# Reading a nanobody interface on a cytoplasmic protein, edit by edit

The nanobody covers a mixed surface on its target, a cytoplasmic protein (the sequence may be just one domain). Strands and a helix supply a hydrophobic patch, and the nearby loops are rich in lysine and arginine.

Target sequence: MAGYIALLRGINVGKKNRIKMVDLKQLFVNMGFGEVQTYIQSGNVLFKSNEDEEPLRKKIELGFETAFGIEVSVVLRTAEELEWIIQDCPYTKEVVAEADLSSEGESLYVVLLIHAPSQEKIELLDTYTTESDEYRIEGRNVYLLFRHGIRNSRLADNLAKLGVPATVRNWKTINKLGMLAKDI

Starting nanobody: EVQLVESGGGVVQPGGSLRLSCAASGFTLKDLGMSWVRQAPGKGPEWVSAISENGGETYYADSVKGRFTISRDNSKNTLYLQMNSLRPEDTALYYCAKDFMEFPEIGPDISSQGTLVTVSS

A model of the two together, with the target as the first chain:
């Protein structure tokens, strides 16, 4: 049994009437997954399964739509992949701490895509970068560093132009999910 | 400079209507989702409504569903909230905000003064 994290796209804490976490947990339990645990309102679900990623993702997406009447994209990572995302971060703790101060908040985020974006879409995204907004692409994960927050960031405003279903999590959530995933 | 300026608030009797406007400058609304958030006296912020970048999807808190309609006019870089059948509990300071839909951990960014709606007899 592999540990998985499902990260739902389009679930937003500020839109709290869309899906309740208790109902989301019950959906995964009803699908037969082991050790189901949700984490915060942004739609993170830890569970165990023997299924491969692609069939599993489609199963969850279909189950979600059937249960809630809402189409959703699901991003999956194994516990091992999440550990690699954390270990391979291209930014040091010192760089992130400095960027957190200048942003007056969270500065480091990870975009989790269902597959790697095309080179054409990466080049389009480059047109929205600035001196203060950086990114690093590693396969189907994109590290984002915002030195002055996301509020005025053209890069943040245009992530959807990568053209691949994805969702974003801040660095604190990524690390917490990594720790939780080790315990399942 | 990036600015969001709300207008259209005022004093209205229960059952009345108001239309709020939110004008954006320094950035383009057409590429991102937007939200209305309100804050009643002595309470924390409460999300009210959201609209996708192309206007194709709209969302409402249960407390306003069926009474409020969010819309946008991307050619005027403006967001709207039509409020009908107003109730005293709708009294609040209303803000518009960017809604970073790909960033579900980030709530709407309130960086403006808002527009006051008072519903009283």
């Amino acid at each position: 049994m592999a540990g998985y994290i499902a990260l739902l796209r389009g679930i937003n804490v500020g839109k709290k009437n869309r899906i309740k976490m208790v109902d989301l947990k019950q959906l995964f339990v009803n699908m037969g997954f082991g050790e189901v645990q949700t984490y915060i309102q942004s739609g993170n679900v830890l569970f165990k399964s023997n299924e491969d990623e692609e069939p599993l993702r489609k199963k969850i997406e279909l189950g979600f739509e059937t249960a809630f009447g809402i189409e959703v994209s699901v991003v999956l990572r194994t516990a091992e992949e999440l550990e690699w995302i954390i270990q391979d971060c291209p930014y040091t703790k010192e760089v992130v701490a400095e960027a957190d101060l200048s942003s007056e908040g969270e500065s480091l985020y990870v975009v989790l895509l269902i597959h790697a974006p095309s080179q054409e879409k990466i080049e389009l995204l480059d047109t929205y970068t600035t001196e203060s907004d950086e990114y690093r692409i590693e396969g189907r994960n994109v590290y984002l560093l915002f030195r002055h927050g996301i509020r005025n960031s053209r890069l943040a405003d245009n992530l959807a132009k990568l053209g691949v279903p994805a969702t974003v999590r801040n660095w604190k959530t990524i690390n917490k999910l990594g720790m939780l995933a080790k315990d399942i | 400079e990036v600015q969001l300026v709300e207008s259209g608030g005022g004093v209205v009797q229960p059952g009345g209507s108001l239309r709020l406007s939110c004008a954006a400058s320094g950035f383009t609304l057409k590429d991102l989702g937007m939200s209305w958030v309100r804050q009643a006296p002595g309470k924390g912020p409460e999300w009210v409504s959201a609209i996708s970048e192309n206007g194709g999807e709209t969302y409402y808190a249960d407390s306003v569903k069926g009474r409020f309609t969010i819309s946008r006019d991307n050619s005027k870089n403006t967001l709207y909230l039509q409020m009908n059948s107003l109730r005293p509990e709708d009294t609040a300071l209303y803000y518009c905000a960017k809604d970073f839909m790909e960033f579900p951990e980030i709530g709407p960014d309130i960086s403006s003064q808002g527009t006051l709606v008072t519903v009283s007899s």

The patch includes target Y109, L144, F146, I150, L159 and V168, while the site's charged residues include R9, K16, R151, D157 and K161. Numbering is sequential along each chain, with no antibody scheme. Below, target residues are labelled as such, and all others are the binder's.

Nothing was measured in a lab: structures and effects alike are computational predictions. Each variant is built on and compared with the template, meaning the best design so far.

## 1. E102→M

E102→M is predicted to be strongly beneficial. The glutamate forms a salt bridge with target R9, whereas methionine lies against target L159, A160, A166 and V168. Both keep a main-chain hydrogen bond with target V168. Covering this nonpolar surface appears to be worth more than the charge pair. M102 is carried forward.

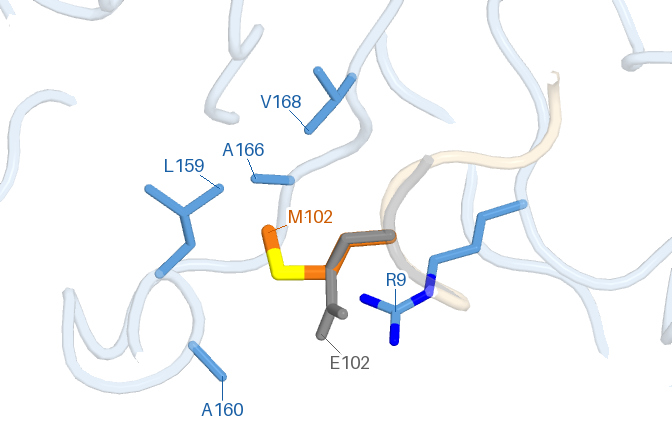
E102→M, with the old side chain in gray, the new one in orange, and target R9, L159, A160, A166 and V168 in blue. Here and below, any dashes link polar atoms that lie close in one sampled model; some don't hold up in repeat predictions, and the text doesn't count them.

## 2. T28→D

T28→D is expected to enhance affinity. Threonine has no consistent partner, but aspartate makes a salt bridge with target K161, a plausible source of the gain. Nearby contacts adjust too: D31 packs against the same lysine, and F100 replaces F103 against target A156. D28 joins the template.

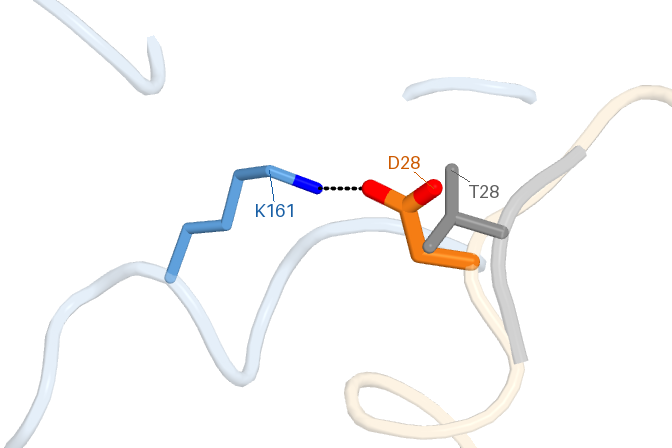
T28→D beside target K161, with the old binder overlaid on the new pose.

## 3. Y59→L + K98→E

Y59→L + K98→E is predicted to be severely damaging. In the template, Y59 rests on target V13 and R18, while K98 pairs with target D157 and hydrogen-bonds to the backbone of target R151. The variant cannot be placed reliably. Glutamate facing an aspartate would probably be repelled, but losing the aromatic ring could also contribute.

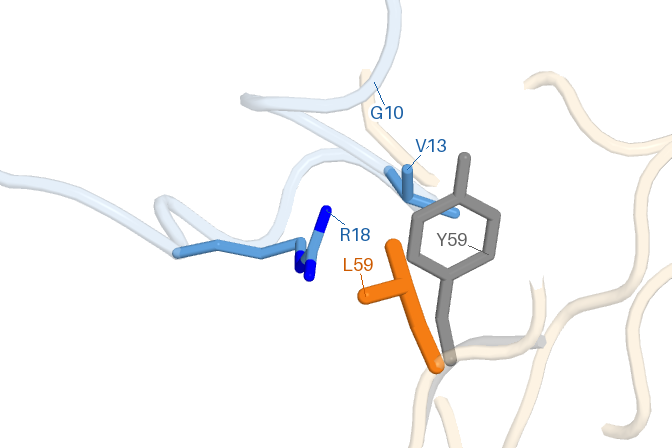
Y59→L near target G10, V13 and R18, with the variant overlaid on the template's pose.

## 4. M101→E

M101→E is computed to be highly unfavorable. Methionine only grazes target R9 and V13, and glutamate gains a salt bridge with target K16. Meanwhile, W47 leaves target V13 and G14 for target K15. The new charge pair may come at the expense of a better fit along this loop.

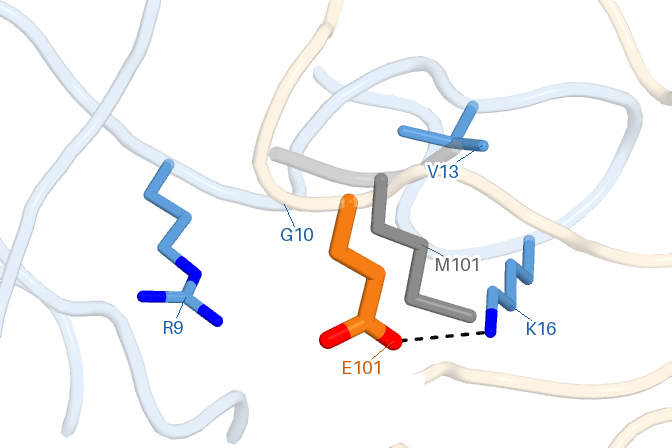
M101→E among target R9, G10, V13 and K16.

## 5. D99→L + F103→L

Together, D99→L + F103→L are expected to reduce affinity sharply. D99 makes only marginal contact with target G14, but F103 nestles among target Y109, L144, F146, I150, L159 and V168. No dependable pose emerges for the variant. Leucine may be too small for the patch, although the effect of removing D99 cannot be separated out.

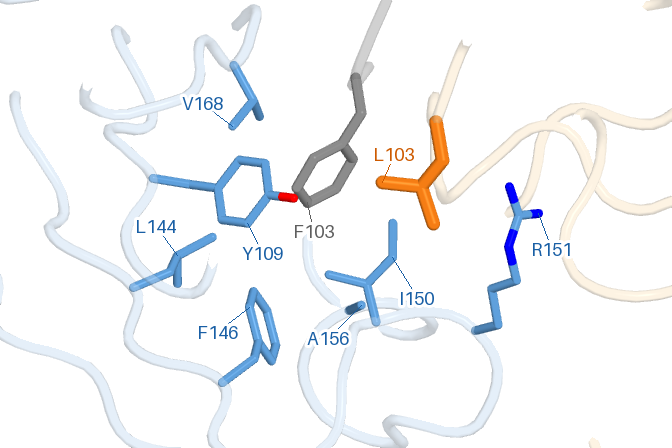
F103→L overlaid on the template's pose, near target Y109, L144, F146, I150 and V168.

## 6. F103→Y

F103→Y is predicted to be deleterious. The ring stays in the patch but exchanges target F146 for target A156, and F100 loses its packing against target I150 and A156. The added hydroxyl probably suits these nonpolar surroundings poorly, so even a conservative edit disturbs its neighbors.

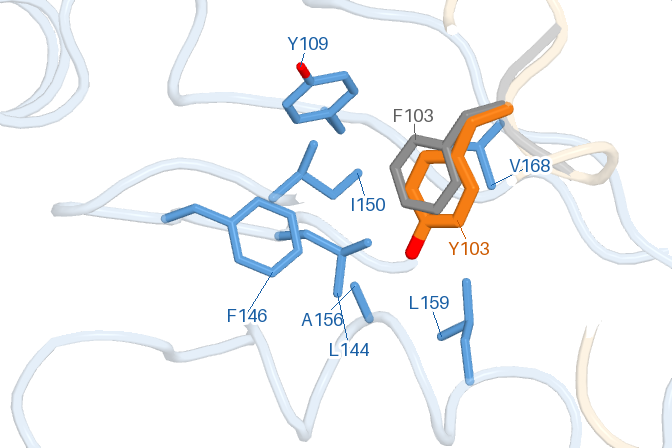
F103→Y among target Y109, L144, F146, I150, A156, L159 and V168.

## 7. D31→Y + M101→F

The pair D31→Y + M101→F is computed to be unfavorable. Y31 gives up aspartate's salt bridge with target K161 and lies against target A160 and K161. F101 presses on target V13, which methionine only brushes, and E57 stops packing against target E71. These contacts do not reveal which edit is responsible.

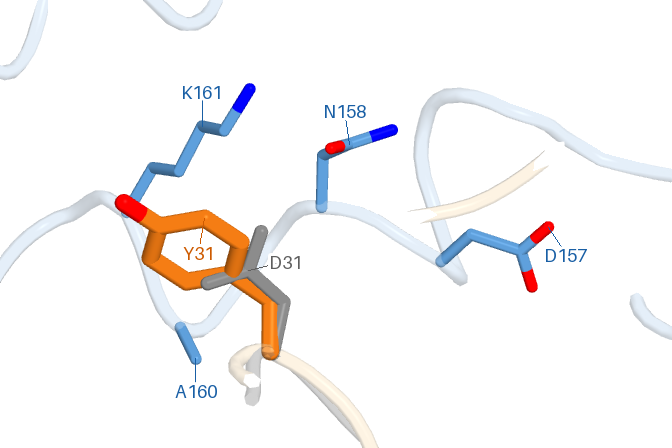
D31→Y beside target D157, N158, A160 and K161.

## 8. E57→N + M102→Y

E57→N + M102→Y is expected to reduce affinity. Asparagine removes a negative charge close to target E71, along with most of that contact. Y102 still covers target L159, A160 and V168 and reaches target R9 and A166, but loses methionine's packing and hydrogen bond with target T167. The salt bridge from D28 to target K161 also disappears. A rigid ring may fit less well than methionine, though neither edit is tested alone.

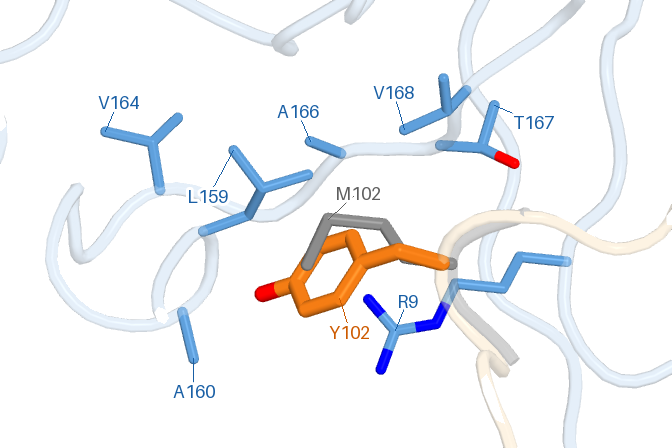
M102→Y with target R9, L159, A160, A166, T167 and V168.

## 9. F27→N

F27→N is predicted to be damaging. Phenylalanine scarcely reaches target D157, and asparagine merely skims target R154 and D157, so direct contacts explain little. The neighboring D28 does lose its salt bridge with target K161. Residue 27 often helps shape a nanobody's first binding loop, which suggests an indirect effect.

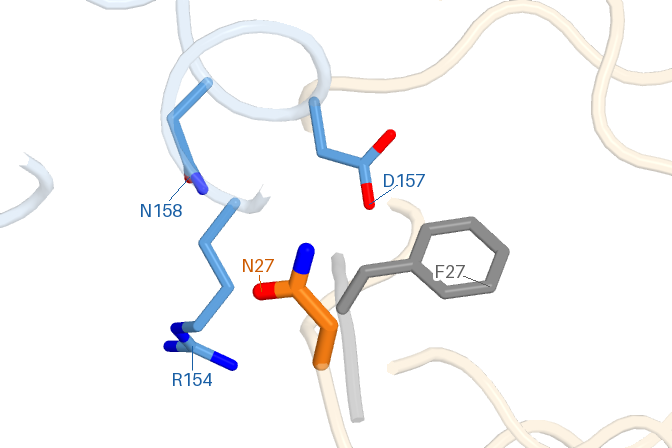
F27→N near target R154, D157 and N158.

## 10. P104→Q

P104→Q is predicted to be strongly deleterious. Proline sits against target S42 and R169. Glutamine keeps both contacts and adds hydrogen bonds to the backbone of target G10, I11, S42 and V168. However, the pose shifts, D28 loses its salt bridge, and W47 leaves target V13. Proline's rigidity may hold the loop in a shape that extra hydrogen bonds cannot make up for.

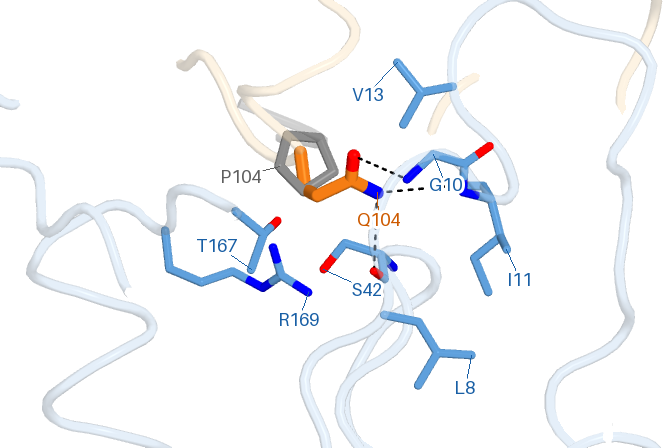
P104→Q among target L8, G10, I11, V13, S42, T167 and R169.

## 11. M102→E

The reversion M102→E is computed to be unfavorable. Glutamate regains the salt bridge with target R9 but gives up target L159, A160 and T167, and E105 loses contacts with target R169 and N170. As in variant 1, methionine's nonpolar contacts seem more valuable than the charge.

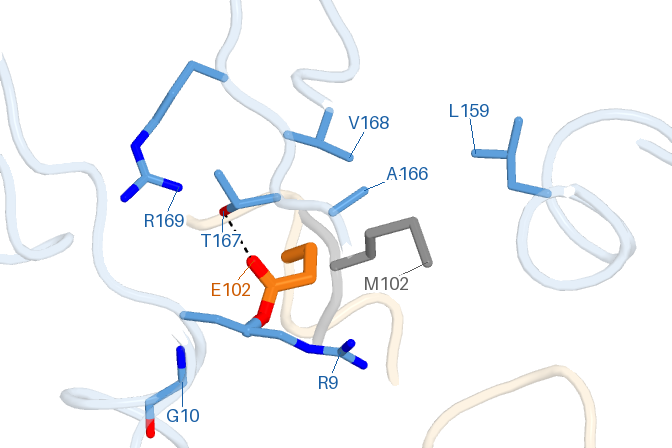
M102→E with target R9, L159, A166, T167, V168 and R169.

## 12. D31→F + D109→Q

D31→F + D109→Q is predicted to be advantageous. F31 trades the salt bridge with target K161 for packing across target A160 and K161. Q109 stays against target R151, also without its former salt bridge. A ring can cover alanine and the aliphatic part of lysine, and exposed charge pairs often contribute little, which may explain the gain. Neither edit can take sole credit, especially as Y31 makes similar contacts in the unfavorable variant 7. Both enter the template.

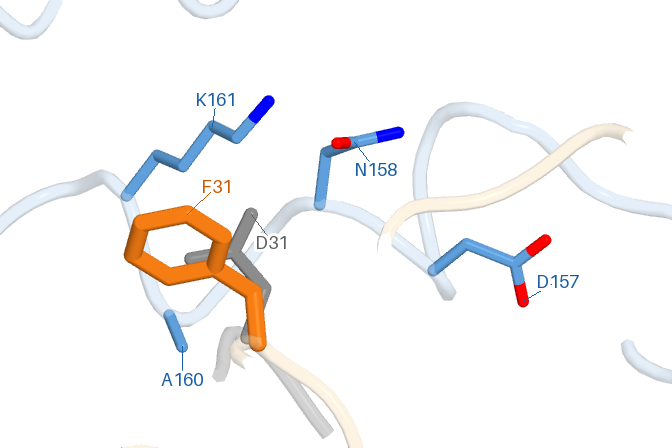
D31→F beside target D157, N158, A160 and K161.

## 13. M102→I + P108→N

M102→I + P108→N is expected to reduce affinity greatly. The template's M102 lies along target L159, A160, T167 and V168, and P108 touches target G14. The variant's placement is too uncertain to read contacts from. Branched isoleucine may lack methionine's reach, or losing proline may loosen the loop.

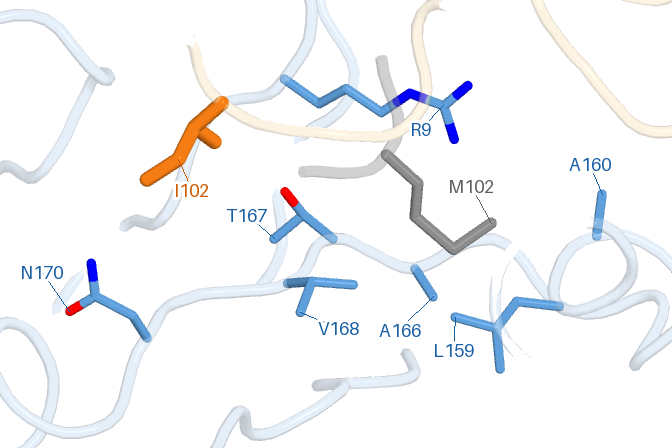
M102→I overlaid on the template's pose, near target L159, A160, T167 and V168.

## 14. M101→E

On the updated template, M101→E is again computed to be highly unfavorable. Glutamate replaces faint contacts with target R9 and V13 by a salt bridge with target K16, and W47 once more slips off target V13 and G14. A new hydrogen bond from Y59 to target N17 does not compensate. The repeat supports the idea that this charge disturbs the fit along the target loop.

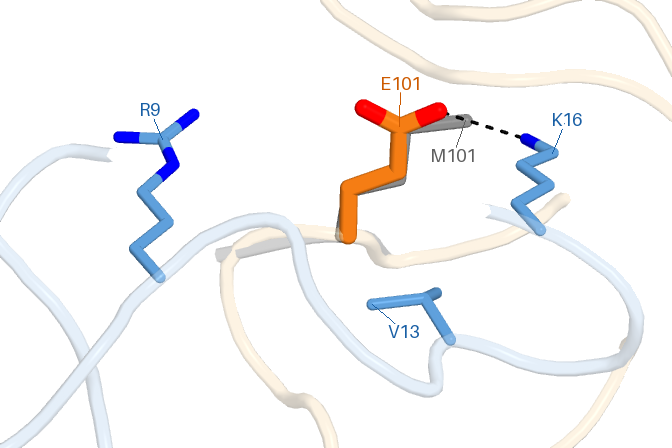
M101→E with target R9, V13 and K16.

## 15. K98→E + I110→R

The combination K98→E + I110→R is predicted to be severely deleterious, and it yields no trustworthy pose. In the template, both positions hydrogen-bond with target R151, and K98 pairs with target D157. The edits could put an acid beside that aspartate and a base beside that arginine. K98→E is shared with variant 3, making it a likely culprit, though it is never isolated.

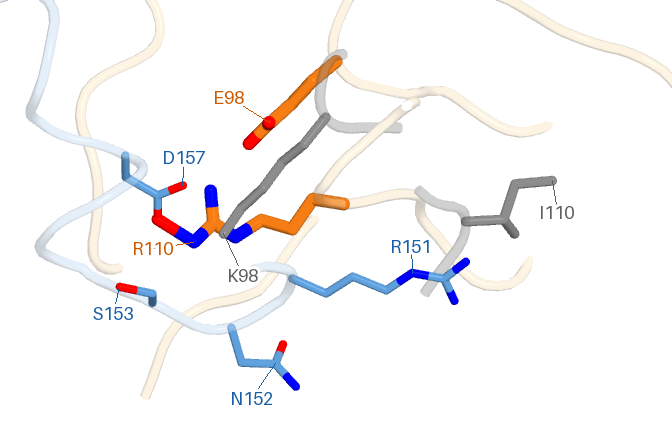
K98→E + I110→R near target R151, N152, S153 and D157.

## 16. L32→D

L32→D is predicted to be very damaging. Leucine rests against target D157, while the aspartate variant finds no well-defined binding position. The edit probably both removes packing and brings two negative charges together.

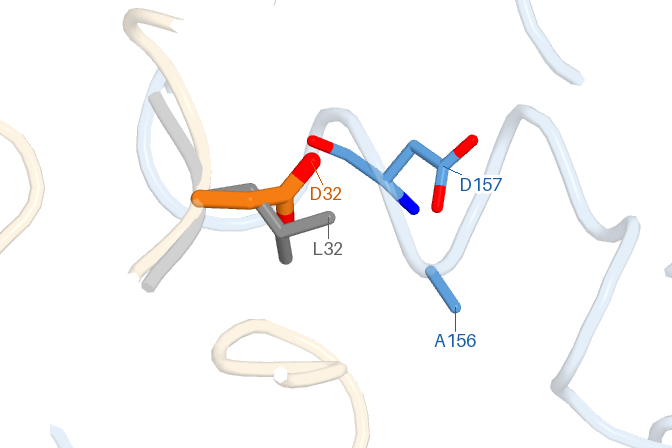
L32→D overlaid on the template's pose, beside target A156 and D157.

## 17. F100→H

F100→H is predicted to be neutral. Histidine preserves phenylalanine's contacts with target I150 and A156 and adds a hydrogen bond to target D157, while M102 loses its packing against target T167. Either flat ring appears to serve here. The template keeps F100.

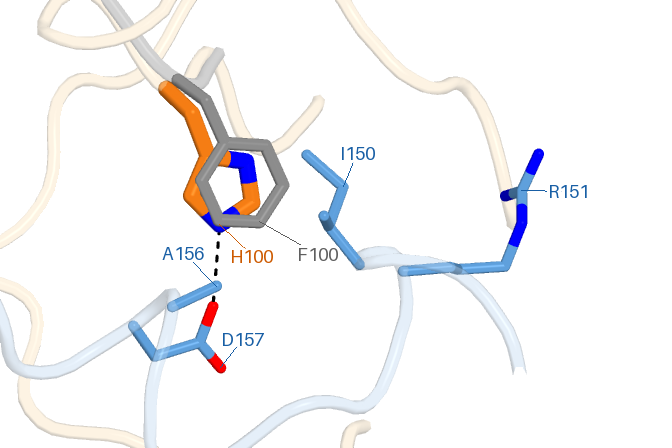
F100→H with target I150, R151, A156 and D157.

## 18. F100→V + F103→W

F100→V + F103→W is expected to reduce affinity substantially. Valine loses phenylalanine's hold on target I150 and A156. Tryptophan keeps all of F103's partners and adds target A156, but K98 loses its hydrogen bond to target R151 and P108 leaves target G14. A gap at 100, crowding at 103, or both could be responsible.

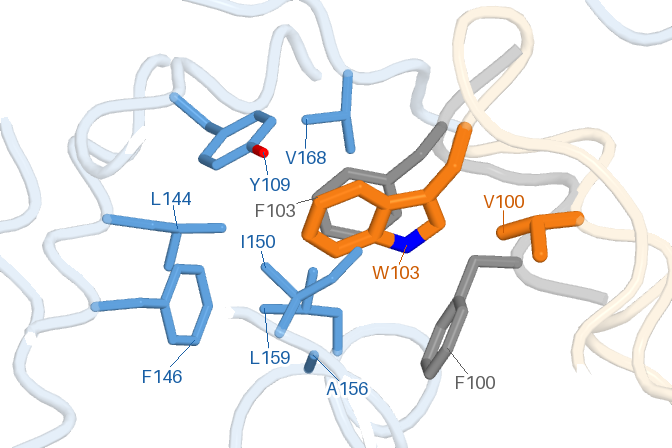
F100→V + F103→W among target Y109, L144, F146, I150, A156, L159 and V168.

## The best design and what this target wants

The best design is variant 12, which carries T28→D + D31→F + E102→M + D109→Q. It is predicted to be far more favorable than the start, and its interface is modelled with confidence.

Final sequence: EVQLVESGGGVVQPGGSLRLSCAASGFDLKFLGMSWVRQAPGKGPEWVSAISENGGETYYADSVKGRFTISRDNSKNTLYLQMNSLRPEDTALYYCAKDFMMFPEIGPQISSQGTLVTVSS

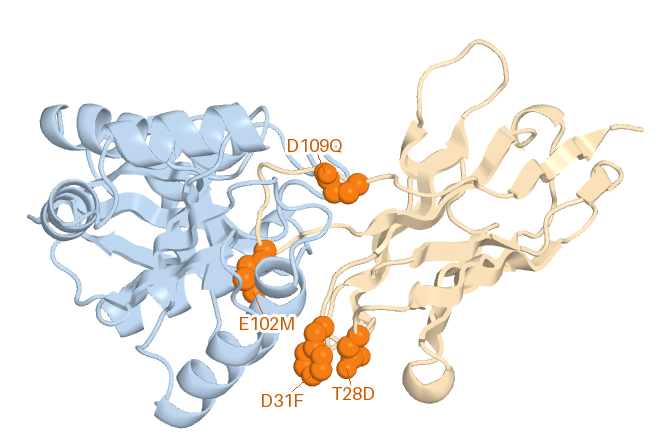
The final complex, with the target in pale blue, the binder in pale orange, and side chains that differ from the start as orange spheres.

The predictions favor an interface centered on the nanobody's third binding loop. Position 102 does best with flexible, nonpolar methionine over target L159 and A160, its backbone paired with target V168. Position 103 prefers phenylalanine in the hydrophobic patch, 104 prefers proline to glutamine, and 100 accepts phenylalanine or histidine. E105 hydrogen-bonds to target N170 and T173, and I106 covers target Y109 and I150, although neither is varied.

Around target D157, the predictions favor keeping F27, nonpolar L32 and positively charged K98. F31 and Q109 are favored as a pair. D28 helps when introduced, although its salt bridge is not among the final design's steady contacts.

The predictions argue against acids at 32, 101, 102 and probably 98, and against a hydroxyl on the ring at 103. They also disfavor gaining a salt bridge or hydrogen bond at the cost of the surrounding nonpolar fit.